The target is a DUF3006 domain-containing protein from a Bacillota bacterium: MYYSFEHFEKDTAVLEDDEENRVLVPRALLPSEVKTGDVFTREGKAYRFAPQETERRREAVRRLQQKLRKRK

The starting design is a 93-residue minibinder: SAARQRRFEAHVDEILAKMEGAPSREAMLEVVVDSVVDKLSEISLELAKLEYLDLVLDRVEEATKSPEIAARLAEGEEPFVDELLDRIEERMQ

Predicted starting complex, target first:
């Protein structure tokens, strides 16, 4: 199960899981430099950054943006 | 995710049904643009927005190849999908 970071709301991090559930996590449990779209796995009560899945998803964004540009 | 993809496919099936029922090219554009813009406003993650949009455009493009729909689109000078994307981009500004 992967969790995507969306944004902070005060002391809460808002994540979305792979089933589109909103997951609220204390801000302190995530790196302070986390960016929208950074992907995590859950290990117990901790969240671990998933760099390979994050990069895979960012590459997918780039590919889809390029595909849209080519449609014109 | 597999669950998200299934929900997107279901929404796109609804759009295609509305498109098939529309009496003209302009009516098709209107129902598709309205439905897509409404759905995009509900999605927060950029990857998910792009996945949904890519799915819609691919499915609509394939649907325009059917003889029944193609006949209704013959009055347009621009490819239907190109006009559709232009209108969606204007609405999302």

The site is mostly a helical stretch of the target, running from R57 through the greasy A60, V61, L64 and L68 to the positively charged K67, R71 and K72. The binder lays its third helix along it, with its fifth helix near the far end. Next door, target strands carrying S4, E6, E16 and E20 meet the binder's first helix and one of its loops. Every structure and binding outcome here is a computer prediction, not a measurement.

The first trial is D54E. In the binder's third helix, D54 rests against the target's L64 and K67 and forms a salt bridge with K67. The mutation makes predicted binding weaker. Glutamate keeps those contacts, but the binder's nearby D58 loses its bridge to K67. The charge is the same, so the extra length may be the trouble.

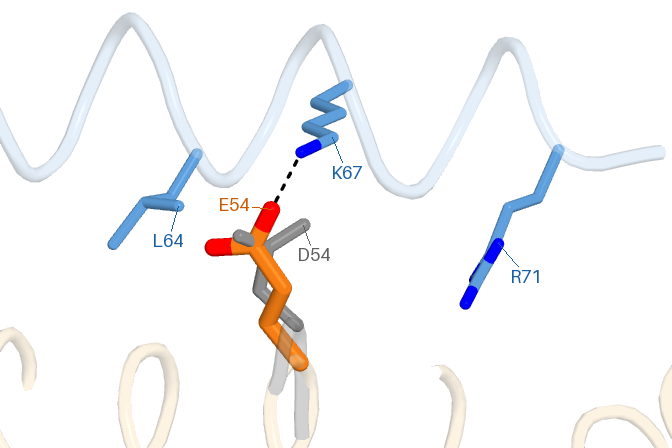
D54E beside the target's L64, K67 and R71, with the old side chain in gray, the new one in orange and target residues in blue. These views use one predicted model apiece and draw its polar contacts as dashes; the text follows the consensus of the predictions, so the two can differ.

Next come E51Q, L57M and D82Q together. The binder's L57 lies against the target's R71, while E51 only grazes the target's L64 and D82 grazes R71. The trio strengthens predicted binding and becomes the running best. M57 stays on R71, Q51 still skims L64, and Q82 now brushes the target's K72. New salt bridges join binder R4 to target E20 and binder D54 to target R71. These may help, but no single mutation can take the credit.

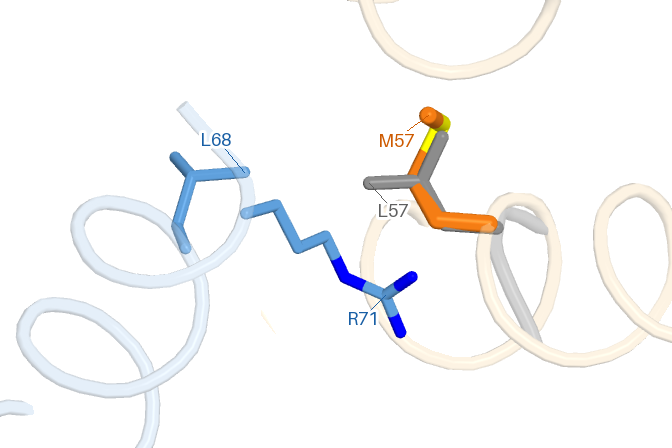
L57M with the target's L68 and R71.

D54Q changes an aspartate that now bridges to both K67 and R71 on the target. The modelled association is disfavored relative to the running best. Glutamine still leans on L64 and K67 but cannot form salt bridges, and the binder's D58 again lets go of K67. Taken with D54E, this suggests the position wants a side chain both short and acidic.

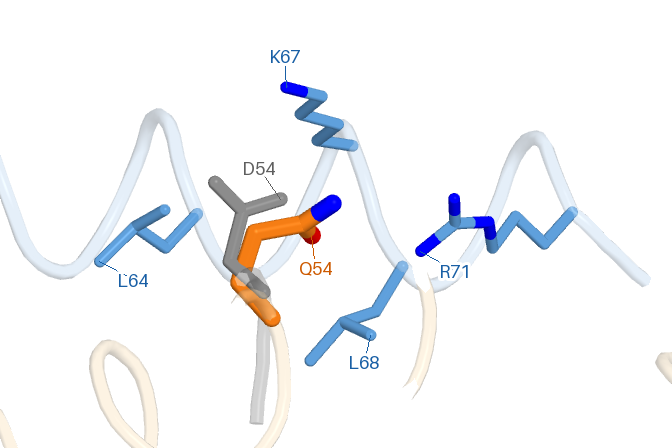
D54Q with the target's L64, K67, L68 and R71.

L47Q replaces a leucine, early in the binder's third helix, that nestles against the target's R57, A60 and V61. The binder is predicted to hold far more loosely. Glutamine reaches R57 and V61 but loses A60, and its polar amide is probably a poor match for this greasy patch.

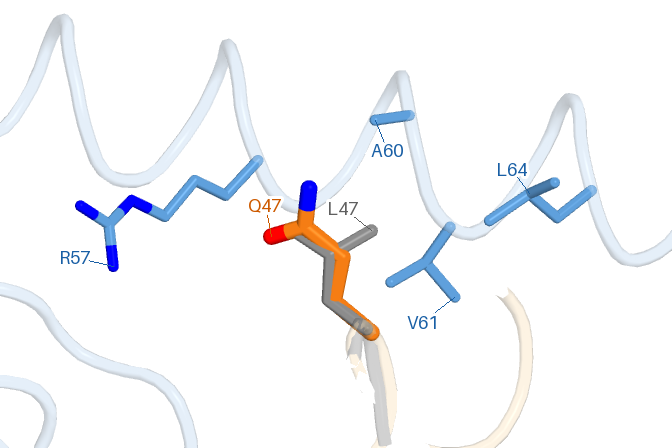
L47Q with the target's R57, A60, V61 and L64.

The next trial combines L45V, L47V and L53W. The binder's L45 sits in a loop over the target's S4, E6 and E16, L47 is on its patch, and L53 touches the target's L68. Predicted binding drops sharply. No reliable bound arrangement emerges, so there are no new contacts to read. Shrinking two leucines and enlarging a third may spoil the fit, but the blame cannot be divided.

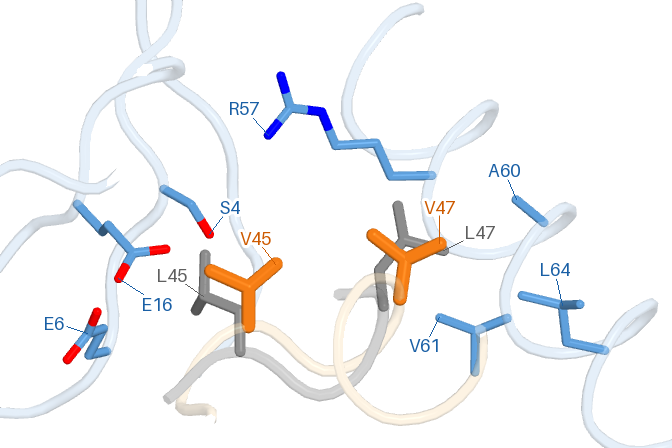
L47V and L45V with target residues including S4, E6, E16, R57, A60 and V61.

E61R reverses the charge of a third-helix glutamate that pairs with the target's R71. The target is expected to be bound worse than by the running best. The new arginine finds no stable partner, and the binder's M57 and L85 slip off the target's R71 and K72, respectively. A positive side chain is presumably unwelcome beside this positive stretch.

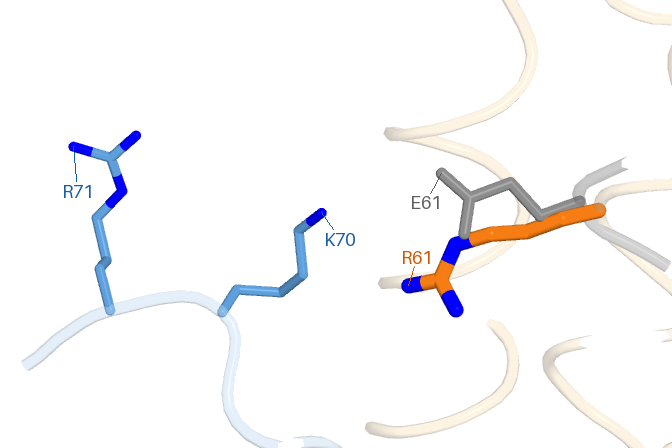
E61R with the target's K70 and R71.

A3K, L45R and D86E arrive together. The binder's A3 and D86 make only glancing contact with the target's E19 and K72, respectively, while L45 covers its S4, E6 and E16. They make predicted binding about the same, and are not kept. K3 and E86 have no lasting contacts. R45 forms a salt bridge with target E16, to which binder S44 now hydrogen bonds, but it also sits near the target's like-charged R57. Gains and costs may cancel.

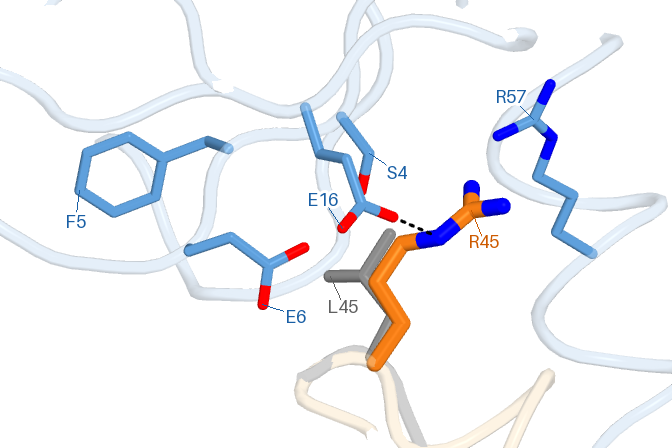
L45R with the target's S4, F5, E6, E16 and R57.

L47H returns to the leucine on the target's R57, A60 and V61. It greatly weakens predicted binding, and the complex cannot be modelled with confidence. A rigid, polar ring plausibly fits this patch poorly.

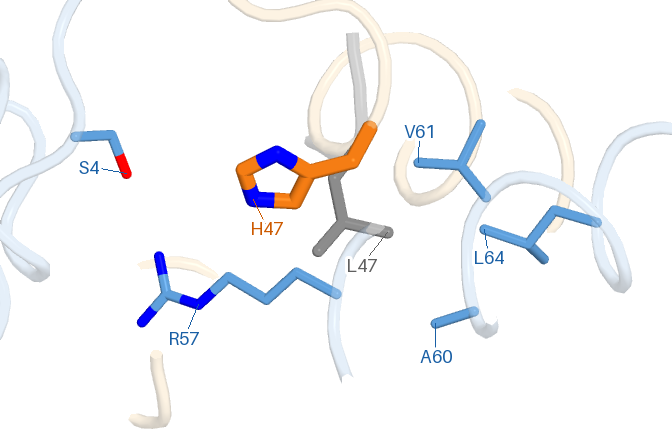
L47H with the target's S4, R57, A60, V61 and L64.

S24D alters a binder loop residue with no consistent target contact. The computed association is on par with the running best. Aspartate also stays clear of the target, which likely explains the indifference, and serine remains.

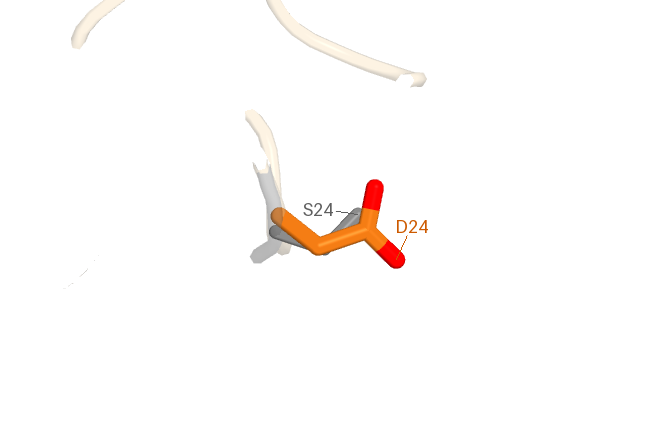
S24D, with no target residue near enough to draw.

E46P sits at the start of the binder's third helix, where glutamate just brushes the target's V61 and Q65. The binder is predicted to hold more tightly, and this becomes the running best. Proline settles against the target's T36, in a loop. Its ring also restricts the backbone and suits the beginning of a helix, so both contact and stiffening could contribute.

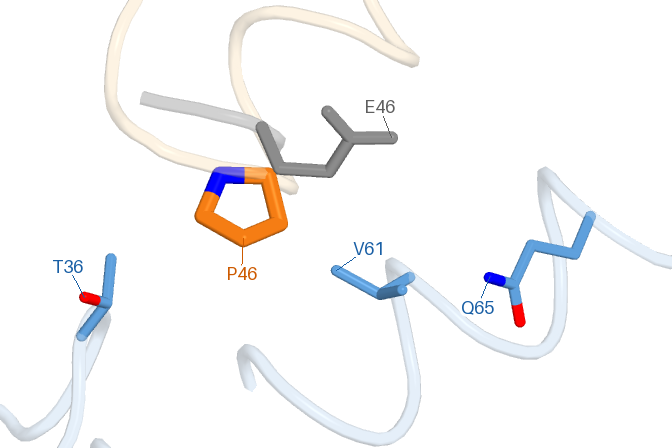
E46P with the target's T36, V61 and Q65.

K39V swaps a lysine in the binder's second helix that does not engage the target. Predicted binding stays level. Valine is no more involved, and the mutation is left behind.

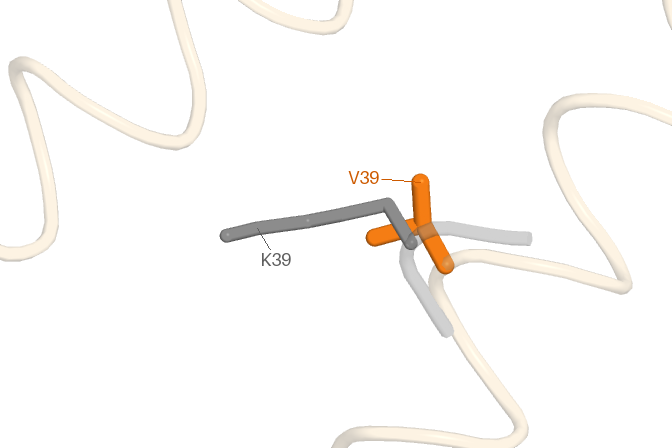
K39V, with no target residue close enough to show.

A48P changes an alanine in the first turn of the binder's third helix, also without steady target contact. The target is expected to be bound better, making this the new running best. Proline does not engage the target either, so contacts do not explain the gain. It may steady the turn that presents the binder's L47.

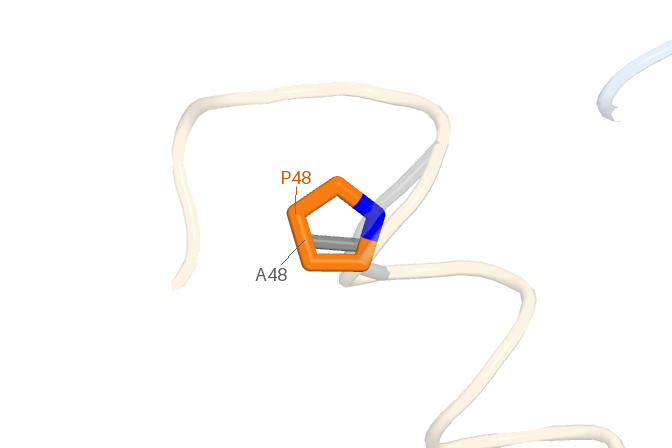
A48P, with no target residue within drawing range.

L47V, now on its own, shortens the leucine that spans the target's R57, A60 and V61. It makes predicted binding weaker. Valine keeps only R57. Contacts appear elsewhere, including binder P46 against target V61 and a hydrogen bond from binder S44 to target E6, but they do not make up the difference. Valine is greasy, yet apparently too short.

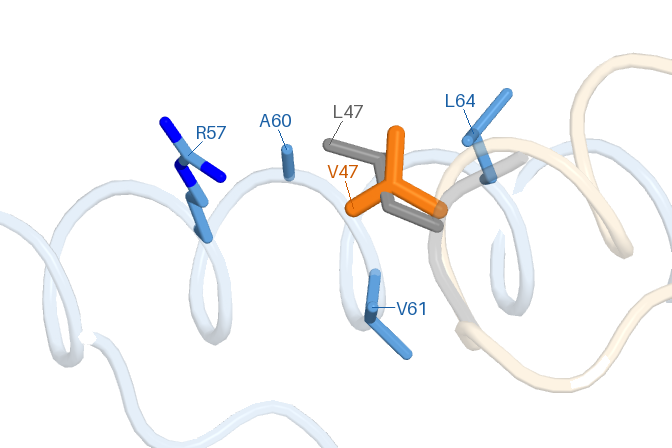
L47V with the target's R57, A60, V61 and L64.

L47W puts a much larger side chain on that same R57, A60 and V61 patch. It weakens modelled binding by a wide margin. Tryptophan touches A60, V61 and L64 but leaves R57, and farther along the binder's L85 loses the target's R71. The bulky ring may shift how the binder sits.

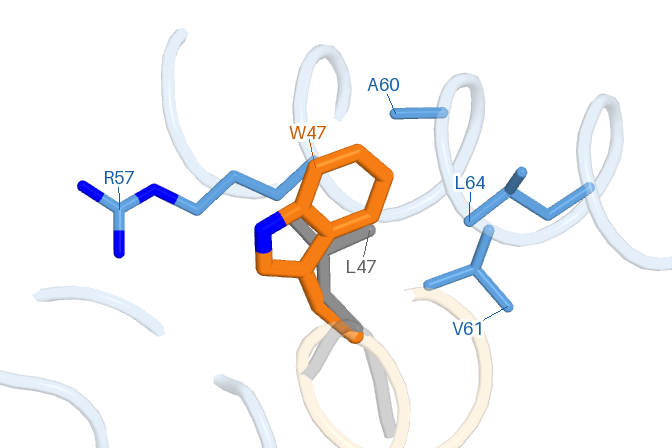
L47W with the target's R57, A60, V61 and L64.

D86P replaces a fifth-helix aspartate that, in the running best, forms a salt bridge with the target's K72. The predicted association is about as favorable as before, and the mutation is not adopted. Proline makes no steady contact, and the binder's D54 and L85 both lose their links to the target's R71. The contacts do not explain why this costs so little.

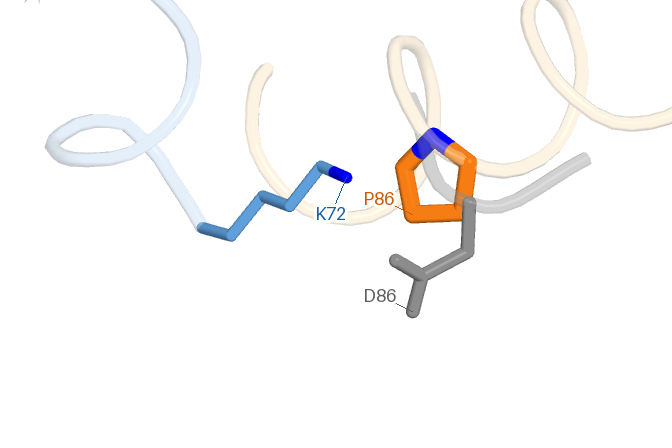
D86P with the target's K72.

Q51I revisits the third-helix position that skims the target's L64. The binder is expected to hold about as tightly as the running best, which keeps Q51. Isoleucine also just skims L64, probably too lightly for its greasiness to matter. A salt bridge between binder R4 and target E16 disappears without evident cost.

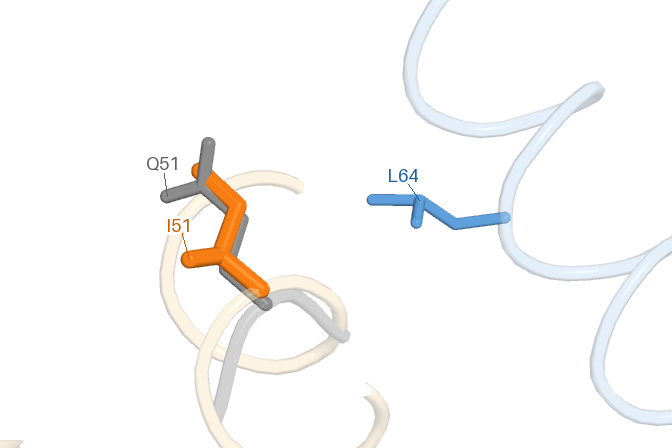
Q51I with the target's L64.

L45F, L47I and M57I are tried as a set. The binder's L45 covers the target's S4, E6 and E16, L47 meets its R57, A60 and V61, and M57 lies along its R71. Predicted binding falls steeply, with no dependable bound structure to inspect. All the replacements are hydrophobic, so shape is the likely issue. Position 47 is a suspect, though this trial cannot single it out.

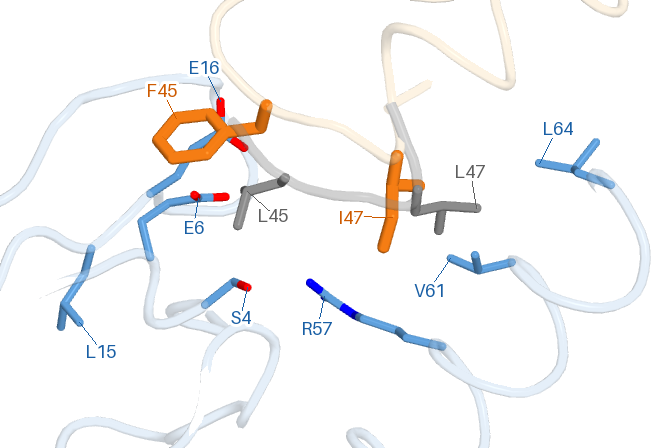
L45F and L47I with target residues including S4, E6, E16, R57, V61 and L64.

Q82S shortens a fifth-helix glutamine that now rests on the target's K72. The target is predicted to be bound about as well as before, so Q82 stays. Serine hydrogen bonds to the backbone of target R71, while binder L85 loses contact with that residue, perhaps an even trade.

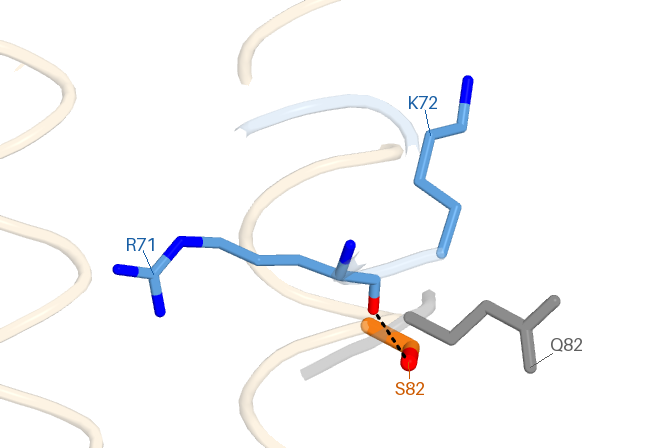
Q82S with the target's R71 and K72.

D58E lengthens a third-helix aspartate that bridges to the target's K67 and R71. It makes predicted binding essentially no different, and is not kept. Glutamate gives up the bridges and merely grazes R71, which the binder's L85 also leaves. These bridges seem more dispensable than they look.

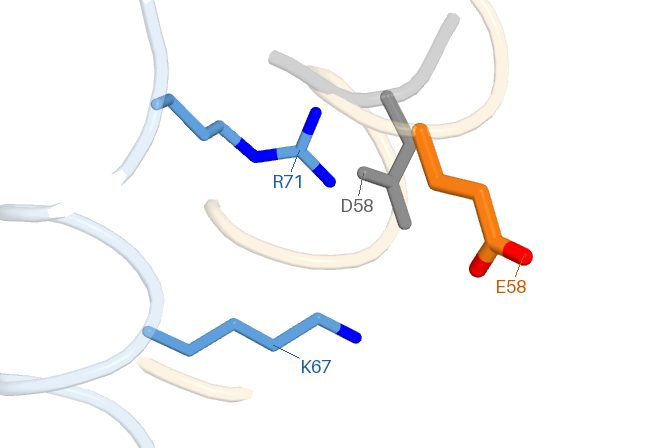
D58E with the target's K67 and R71.

The best design overall carries E46P, A48P, E51Q, L57M and D82Q. It has a confidently modelled interface and is predicted to bind far better than the starting design.

Its sequence is: SAARQRRFEAHVDEILAKMEGAPSREAMLEVVVDSVVDKLSEISLPLPKLQYLDLVMDRVEEATKSPEIAARLAEGEEPFVQELLDRIEERMQ

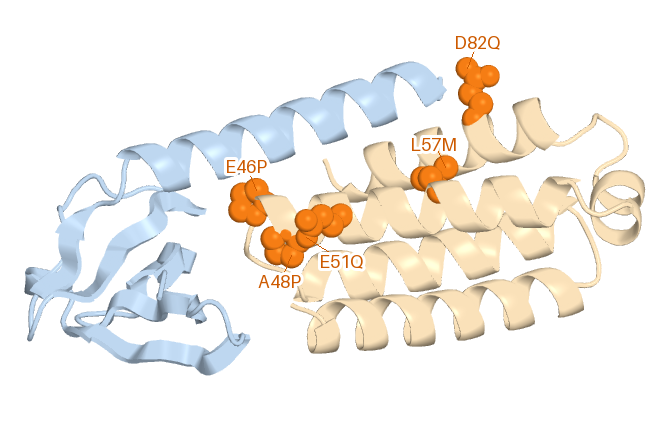
The final complex, with the target in pale blue, the binder in pale orange and side chains that differ from the start as orange spheres.

For this target, the predictions favor leucine at binder position 47, against the target's R57, A60 and V61. Smaller, bulkier and polar replacements all fare worse. Proline is favored on either side, at 46 and 48, possibly because it firms up the start of the helix. The binder's L50, L53 and L85 continue the greasy contact over the target's V61, L64 and L68, and M57 lies along its R71, though none was tested alone.

Toward the target's K67 and R71, the predictions favor negative charge, especially a short aspartate at binder position 54 and glutamate at 61. Avoid lengthening or neutralizing the former, or making the latter positive. At the other end, the binder's R4 and R7 pair with the target's acidic strands, though neither was varied. Binder positions 24, 39, 51, 58, 82 and 86 tolerate the substitutions tried, so not every modelled salt bridge needs protecting.